A proline in a surface loop, flanked by an asparagine and two isoleucines, marked the site on the target, phosphoribosylformylglycinamidine synthase subunit PurS. The binder was an antibody Fv with a heavy chain (HC) and a light chain (LC). All structures and binding effects described here were inferred by computation, not observed.

Target sequence: MLIAKVYITLKKGILDPQGKAVKGALHSLGYEEVKEVRVGKYIELTFEDGDLSLLKDKVDEMCKRILTNPIIEDYTFEIVEG

Starting design: VH: QVQLVQSGAEVKKPGSSVKVSCKASGGSVRTSLISWVRQAPGQGLEWMGWIISMYEATNYAQKFQGRVIITADESSNTAYMELNSLKSEDTAVYYCAKGAQTLDIFGDPYYERYFVIWGQGTMVTVSS VL: DIVLTQTPLSLPVSLGDQASISCRSSQSLLHATDINLLHWYLQKPGQSPKLLIYKASNRFSGVPDRFSGSGSGTDFTLKISRVEAEDLGVYFCSQTVHDRPITFGAGTKLELK

This is the structural model for those sequences.
């Protein structure tokens, strides 16, 4: 089995509304040392064994077509044996 | 129906600044991608930059970096474009425009940069 | 920056003619399979531009089916099957390749002979 691990984050310099809300909640609970919170997405895709080069191209296409929001997000992924 | 209404025409001297407003109705500036595009007399279209207010995100064309400031006031549902150090070649009609958007698979706004709604345009004339 | 070259710059027609406008890009506009980030606008005299076609071939809401877009990669075409008086004006192609500045073609003026 091959696993694509996709890591999706907001672009640097973009305000994270979820992160801001989480930071506010942490501060209200007394964790005022938290300066910033950034919330990302993690997606695992599982595949049958196959050509790794072709799979990389397919995963990249999935990211571009549907998994990410390219104006506000960046992505990276890695494919591992699981 | 989303509409964008811009402030009126302005005549400016070289070296001054102009701030053009773009008020949205029927939609939210906060969640929209708002771009500014200009058109000099008899010329084509030139993209200047965009803002997405909810993300405090801006992006400027290199040509205008350092001279243009794009902002939004969510309480008045209005975007602004300020162009500093005006020159005669800045004489143009300035448009605000809203990008298309849908929801992504997580329910967040998915932004496109092609423009589905345009303001009526604001003529800015820079003359000595 | 991605340069878009439109041809012709001026297109004289008679009403009822078929019209064809070309837009060529200095770089591929292909984002993913069958997704080309090339769009077409019409600017009628005295008006703001209006969207006609997005992503090479998709007609925007309310655009008549006499307008069609085609092409992929670097070569794109807008066709009007039967020109009507309301179609006169300047046509611009535009690209929105991610992480690149938005650019426009110089425009094609569709005008009566």
């Amino acid at each position: 089995m091959l696993i694509a691990k996709v890591y999706i984050t907001l672009k640097k310099g973009i305000l994270d509304p979820q992160g801001k809300a989480v930071k506010g909640a942490l501060h209200s609970l007394g964790y005022e040392e938290v300066k910033e919170v950034r919330v990302g997405k993690y997606i695992e895709l599982t595949f049958e064994d196959g050509d790794l080069s072709l799979l990389k191209d397919k995963v990249d296409e999935m990211c571009k077509r549907i998994l990410t929001n390219p104006i506000i997000e960046d992505y990276t992924f890695e494919i591992v044996e699981g | 129906q989303v509409q964008l209404v811009q402030s009126g025409a302005e005549v400016k001297k070289p070296g001054s600044s102009v701030k053009v407003s773009c008020k949205a109705s029927g939609g939210s500036v906060r969640t929209s991608l708002i771009s500014w595009v200009r058109q000099a007399p008899g010329q084509g279209l030139e993209w200047m930059g965009w803002i997405i207010s909810m993300y405090e995100a801006t992006n400027y064309a290199q040509k205008f970096q350092g001279r243009v400031i794009i902002t939004a006031d969510e309480s008045s549902n209005t975007a602004y474009m300020e162009l500093n150090s005006l020159k005669s070649e800045d004489t143009a009609v300035y448009y605000c425009a809203k990008g298309a958007q849908t929801l992504d698979i997580f329910g967040d706004p998915y932004y496109e940069r092609y423009f589905v709604i345009w303001g009526q345009g604001t003529m800015v004339t820079v003359s000595s | 920056d991605i340069v878009l070259t439109q041809t012709p710059l001026s297109l004289p027609v008679s009403l009822g003619d078929q019209a064809s406008i070309s837009c060529r890009s200095s770089q591929s506009l292909l984002h993913a399979t069958d997704i080309n980030l090339l769009h077409w606008y019409l600017q009628k005299p005295g008006q703001s531009p209006k969207l006609l076609i997005y992503k090479a071939s998709n007609r925007f809401s309310g655009v008549p089916d006499r307008f069609s877009g085609s092409g992929s990669g670097t070569d794109f075409t807008l066709k009007i099957s039967r020109v009507e008086a309301e179609d006169l004006g300047v046509y611009f192609c535009s690209q929105t390749v991610h992480d690149r500045p938005i650019t426009f073609g110089a425009g094609t003026k569709l005008e009566l002979k």

Numbering runs sequentially along each chain, and residues without an HC or LC label belong to the target. At the start, HC CDR-H3 lay along I66 to I72 and reached K41, HC CDR-H2 covered the stretch around I14, and LC CDR-L1 met the helix bearing E61, K64 and R65. Each variant was built on, and compared with, the best design so far, called the working design.

HC D104G removed a CDR-H3 carboxylate that hydrogen-bonded to N69. The predicted outcome was essentially no change in affinity, and the aspartate was retained. Glycine made no stable contact, and HC D108 now lay near the like-charged E73. The hydrogen bond probably contributed little, as is common when water can take a partner's place.

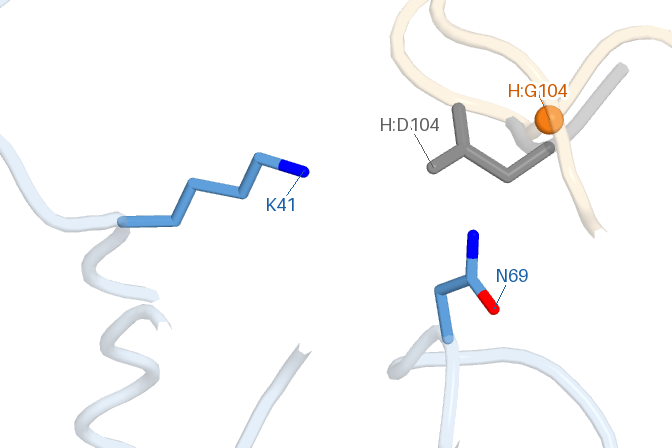
HC D104G near target K41 and N69, with the old side chain in gray, the new in orange and target residues in blue. Here and below, any dashes link polar atoms that lie close in one sampled model; the description keeps to bonds found in a majority of the models.

HC Y111R replaced a CDR-H3 ring that rested on I71 and I72. The target was expected to be bound about as well as by the working design, which stayed unchanged. Arginine only grazed N69 and I71, while HC D104 lost its bond to N69 and HC I105 its contact with L67. The contacts did not explain why these losses were tolerated.

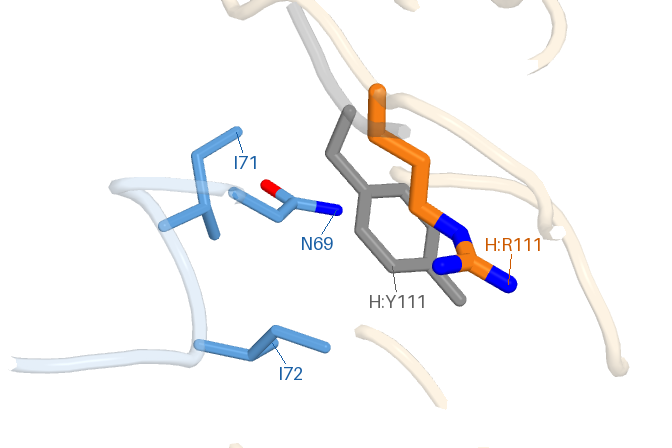
HC Y111R with target N69, I71 and I72.

HC Y110W enlarged the neighboring ring, which lay against N69 and P70. In the model, the change seemed to do next to nothing, and it was not kept. Tryptophan additionally reached I66 and T68, but HC D104 lost its bond to N69 and sat near E73. The wider coverage may have been offset by these shifts.

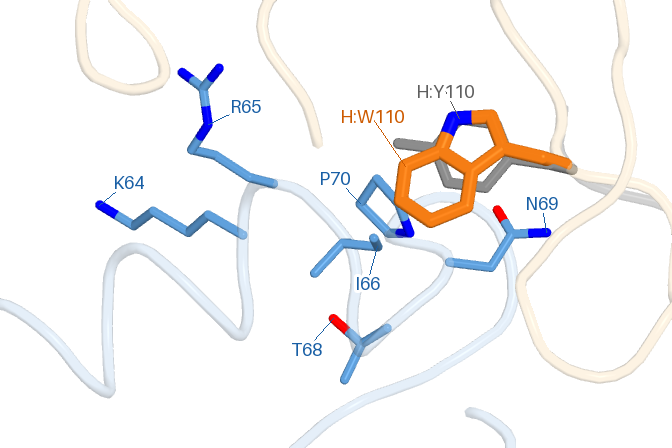
HC Y110W with target K64, R65, I66, T68, N69 and P70.

LC H98Y altered a CDR-L3 histidine that touched P70. The predicted outcome was a gain of affinity, and this variant became the working design. Tyrosine covered both P70 and I71. Its larger, less polar ring probably suited this hydrophobic patch better than the imidazole had.

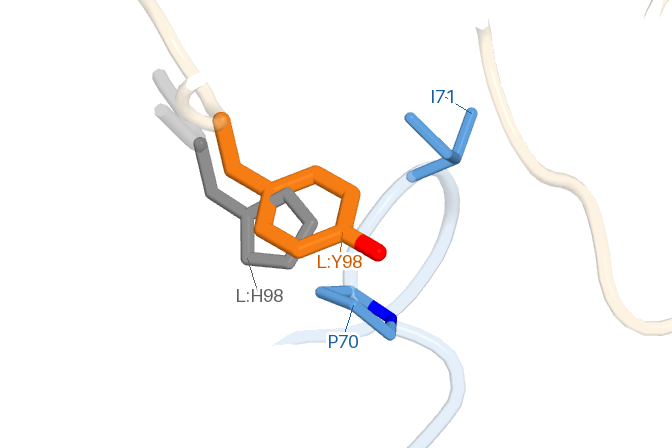
LC H98Y with target P70 and I71.

LC Y98G stripped away the side chain covering P70 and I71. Following this substitution, the target was expected to be bound less well than by the working design, so tyrosine stayed. Glycine had no lasting contact with the target, which suggested that the patch benefited from being covered.

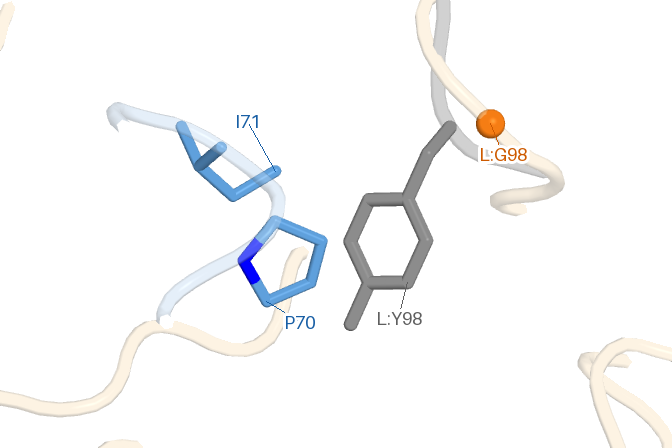
LC Y98G with target P70 and I71.

HC F106L and LC Y98W were introduced together, the first at a CDR-H3 ring then touching K41 and I43, the second at the tyrosine over P70 and I71. The pair seemed to hurt modelled binding and was discarded. Leucine kept K41 but not I43, whereas tryptophan retained both partners. Either the shorter reach of leucine or the bulk of tryptophan could have been responsible.

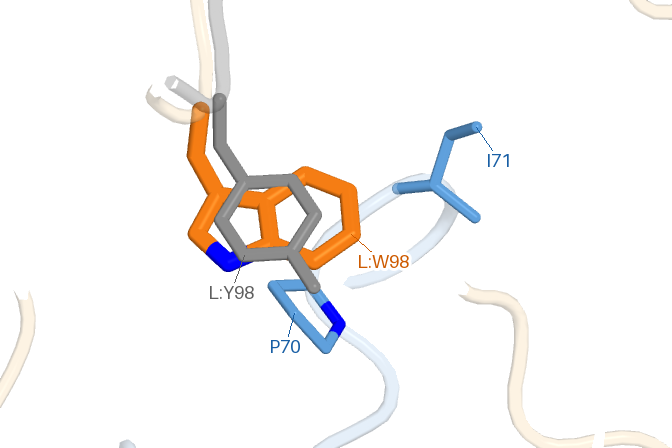
LC Y98W with target P70 and I71.

LC Y98I put a branched aliphatic group in place of the ring on P70 and I71. Predicted affinity was about the same, and tyrosine was retained. Isoleucine touched only P70, and HC F106 lost contact with I43. Nonpolar cover of P70 therefore appeared to matter more than aromaticity or reaching I71.

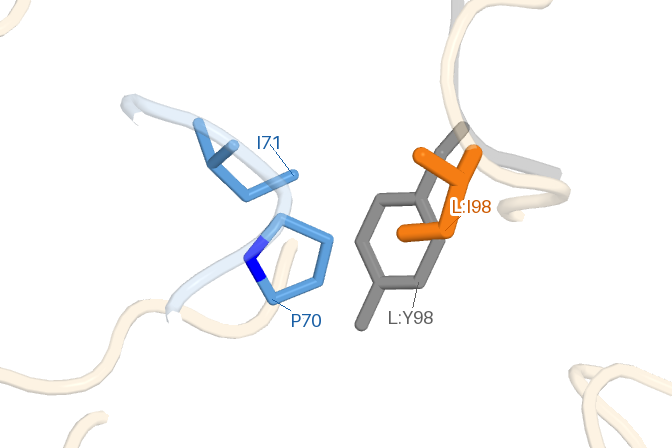
LC Y98I with target P70 and I71.

HC I105T shortened a CDR-H3 side chain that nestled against I66 and L67. The target was expected to be bound less well than by the working design, and the variant was dropped. Threonine kept only I66, and HC D104 came near the like-charged E73. A smaller, hydroxyl-bearing group was probably a poor match for these aliphatic residues.

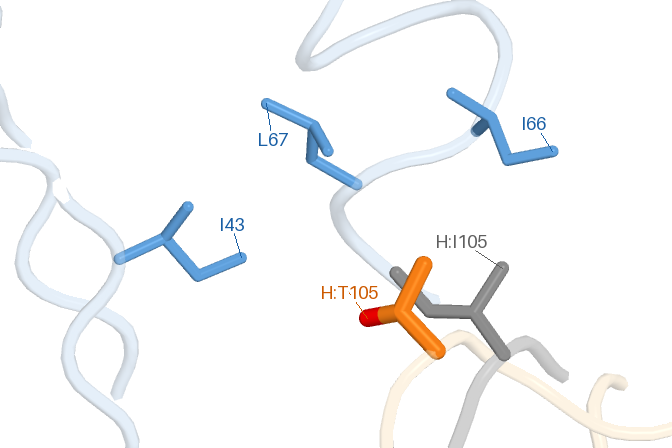
HC I105T with target I43, I66 and L67.

HC D108Y removed the CDR-H3 salt bridge to K41. The change seemed to make little difference to predicted binding and was not adopted. Tyrosine merely brushed Q18, and HC F106 lost I43. The ion pair may have been worth little, since forming one costs both charges some of their hydration.

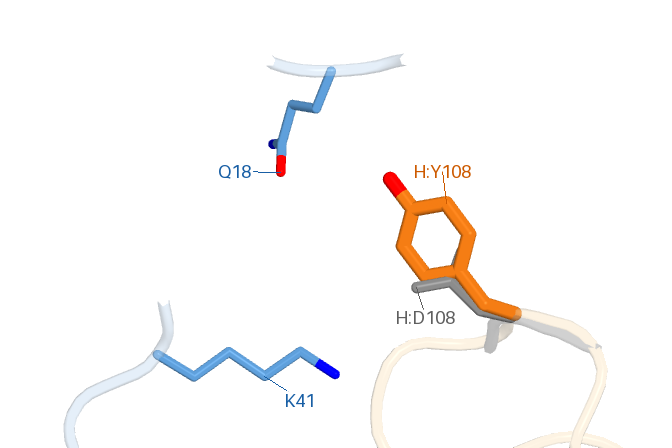
HC D108Y with target Q18 and K41.

HC A57Y enlarged a CDR-H2 alanine that touched I14. A gain of affinity was predicted, and the substitution was carried forward. Tyrosine contacted K11, I14 and I71, although HC W50 lost its own contact with I71. The ring probably filled space that a methyl group could not, burying nonpolar surface on both target loops.

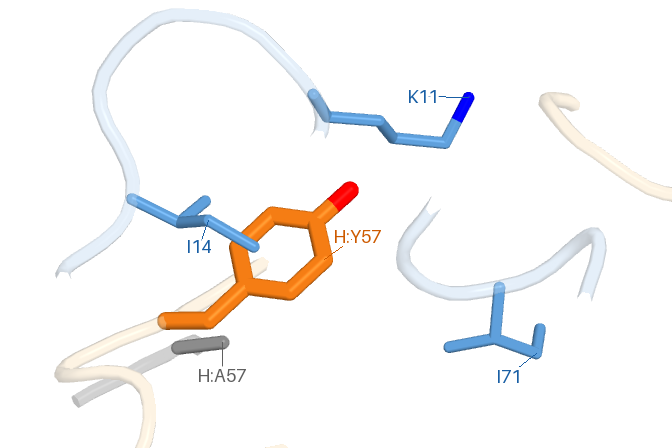
HC A57Y with target K11, I14 and I71.

HC Y111F removed the hydroxyl from the ring on I71 and I72. The target was expected to be bound about as well as before, so the working design stood. Phenylalanine kept both contacts, while HC Y55 lost one with L10. The hydroxyl appeared dispensable, in line with the earlier tolerance of arginine here.

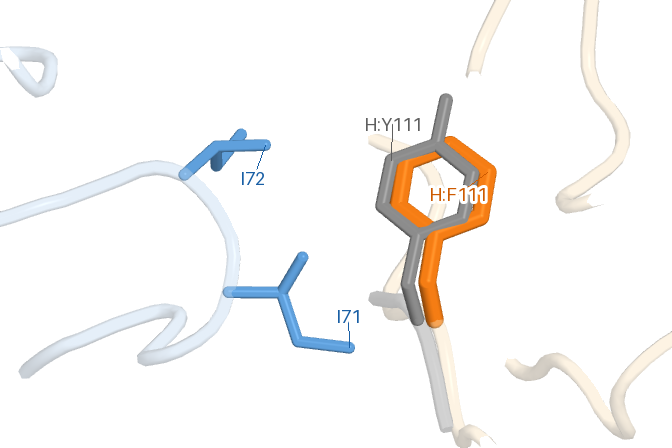
HC Y111F with target I71 and I72.

LC T33R and LC Y98K placed positive charges in CDR-L1 and CDR-L3. The threonine had hydrogen-bonded to E61 and, through its backbone, to E61 and R65, while the tyrosine had covered P70 and I71. Together the changes seemed to weaken computed binding, and neither was kept. Arginine formed a salt bridge with E61 and preserved the backbone bond to R65, but not that to E61. Lysine still touched P70 but sat close to K11. Repulsion there was a plausible cause, though the two effects were not separated.

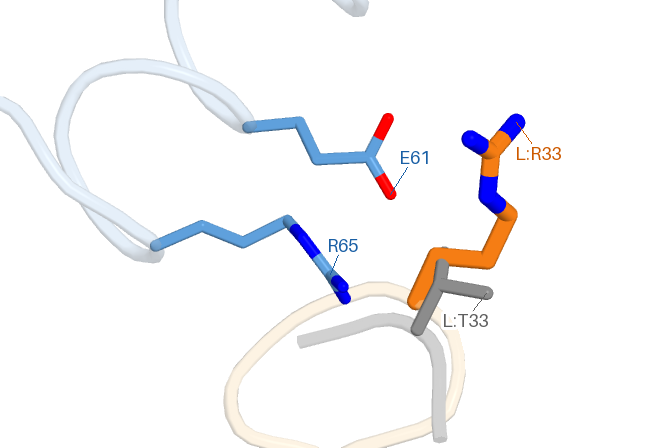
LC T33R with target E61 and R65.

LC H31D and LC T33Y both altered CDR-L1, where histidine leaned on K64 and hydrogen-bonded to its backbone, and threonine bonded to E61 and R65. The predicted outcome was a loss of affinity, and the pair was rejected. Aspartate made no stable contact, and tyrosine lay against K64 and R65 without the former hydrogen bonds. LC I35 also lost R65, and LC D99 its salt bridge with K11. The loop's hold on the helix had apparently loosened, through either substitution or both.

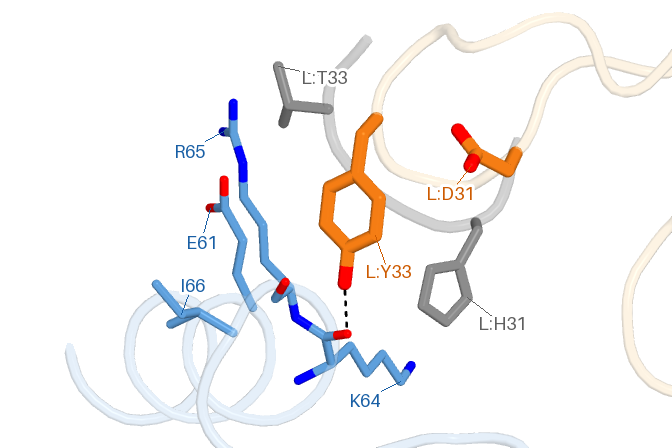
LC T33Y and LC H31D with target E61, K64, R65 and I66.

HC R113N and LC H31Y changed a CDR-H3 arginine touching I71 and the histidine at K64. The target was expected to be bound better than by the working design, and both were carried forward. Asparagine still touched I71, and tyrosine spanned K64 and P70 without the histidine's hydrogen bond. HC W50 regained I71, HC Y111 formed a backbone hydrogen bond to N69, and LC D34 paired with R65, while LC T33 and LC I35 lost their contacts with R65. Further cover of P70 or removal of a charge beside I71 may have helped, but neither substitution was tested alone.

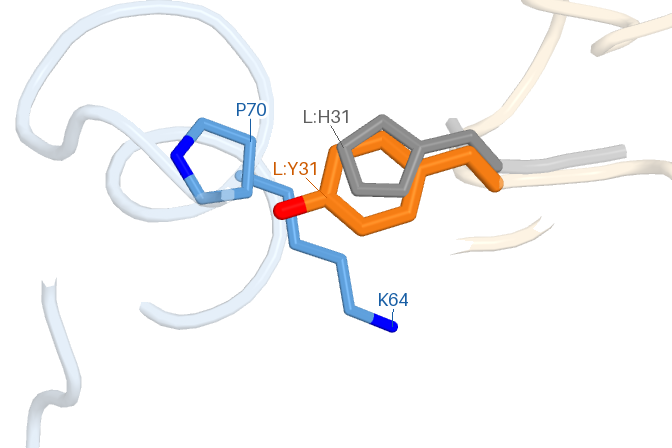
LC H31Y with target K64 and P70.

HC P109T and LC A56V replaced a CDR-H3 proline whose backbone hydrogen-bonded to N69 and a CDR-L2 alanine with no stable target contact. The pair seemed to help predicted binding and entered the working design. Threonine kept the backbone bond, and valine likewise stayed clear of the target. LC T33 and LC I35 recovered their contacts with R65, while LC D34 lost its salt bridge. The direct contacts did not explain the gain, which may have reflected altered loop positioning.

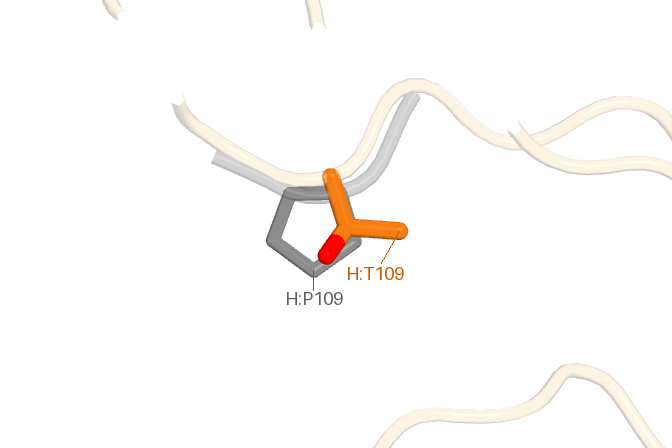
HC P109T, with no target residue near enough to be drawn.

LC I35P replaced a CDR-L1 isoleucine that lay against R65. A large loss of affinity was predicted, and isoleucine was retained. Proline made no lasting contact, LC T33 lost its backbone bonds to E61 and R65, and HC N113 lost I71. With its constrained ring and missing amide hydrogen, proline probably distorted the loop that held the helix.

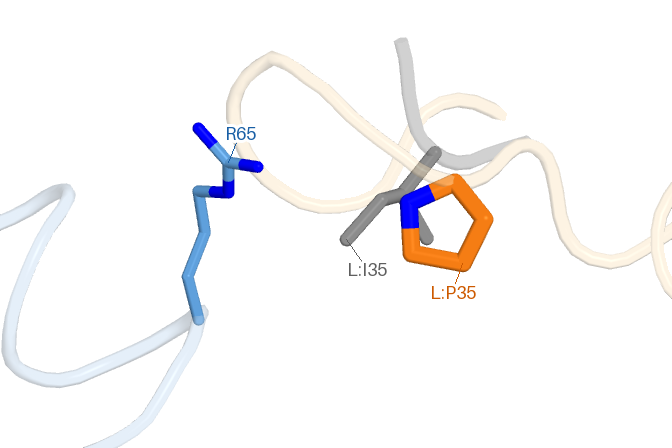
LC I35P with target R65.

The best design overall carried HC A57Y, HC P109T, HC R113N, LC H31Y, LC A56V and LC H98Y. It was predicted to bind far better than the starting design, with a confidently modelled interface.

Final design: VH: QVQLVQSGAEVKKPGSSVKVSCKASGGSVRTSLISWVRQAPGQGLEWMGWIISMYEYTNYAQKFQGRVIITADESSNTAYMELNSLKSEDTAVYYCAKGAQTLDIFGDTYYENYFVIWGQGTMVTVSS VL: DIVLTQTPLSLPVSLGDQASISCRSSQSLLYATDINLLHWYLQKPGQSPKLLIYKVSNRFSGVPDRFSGSGSGTDFTLKISRVEAEDLGVYFCSQTVYDRPITFGAGTKLELK

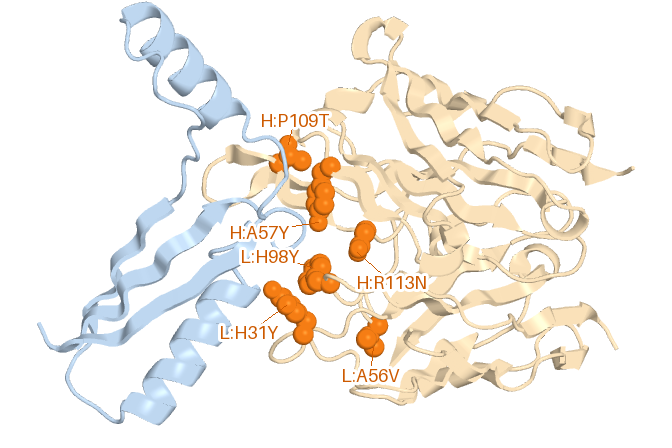
The final complex, with the target in pale blue, the binder in pale orange and side chains that differ from the start as orange spheres.

Taken together, the predictions favored hydrophobic cover of P70, I71 and the adjacent I14. LC 98 needed a sizeable, largely nonpolar side chain, with tyrosine or isoleucine serving, and HC 57 did better with tyrosine than alanine. Isoleucine was preferred to threonine at HC 105, beside I66. Tyrosine at LC 31 with asparagine at HC 113, and threonine at HC 109 with valine at LC 56, were supported only as pairs. Along the helix, the models favored an intact CDR-L1, with LC T33 bonding to E61 and R65 and LC I35 resting on R65. HC Y55, which covered L10, I14, P17 and I72, was never varied, while the polar contacts of HC D104 and HC D108 and the ring at HC 111 appeared replaceable. The predictions argued most strongly against proline at LC 35, and also against glycine at LC 98. With less certainty, they disfavored a positive charge near K11 and changes that broke the hydrogen bonds between CDR-L1 and the helix.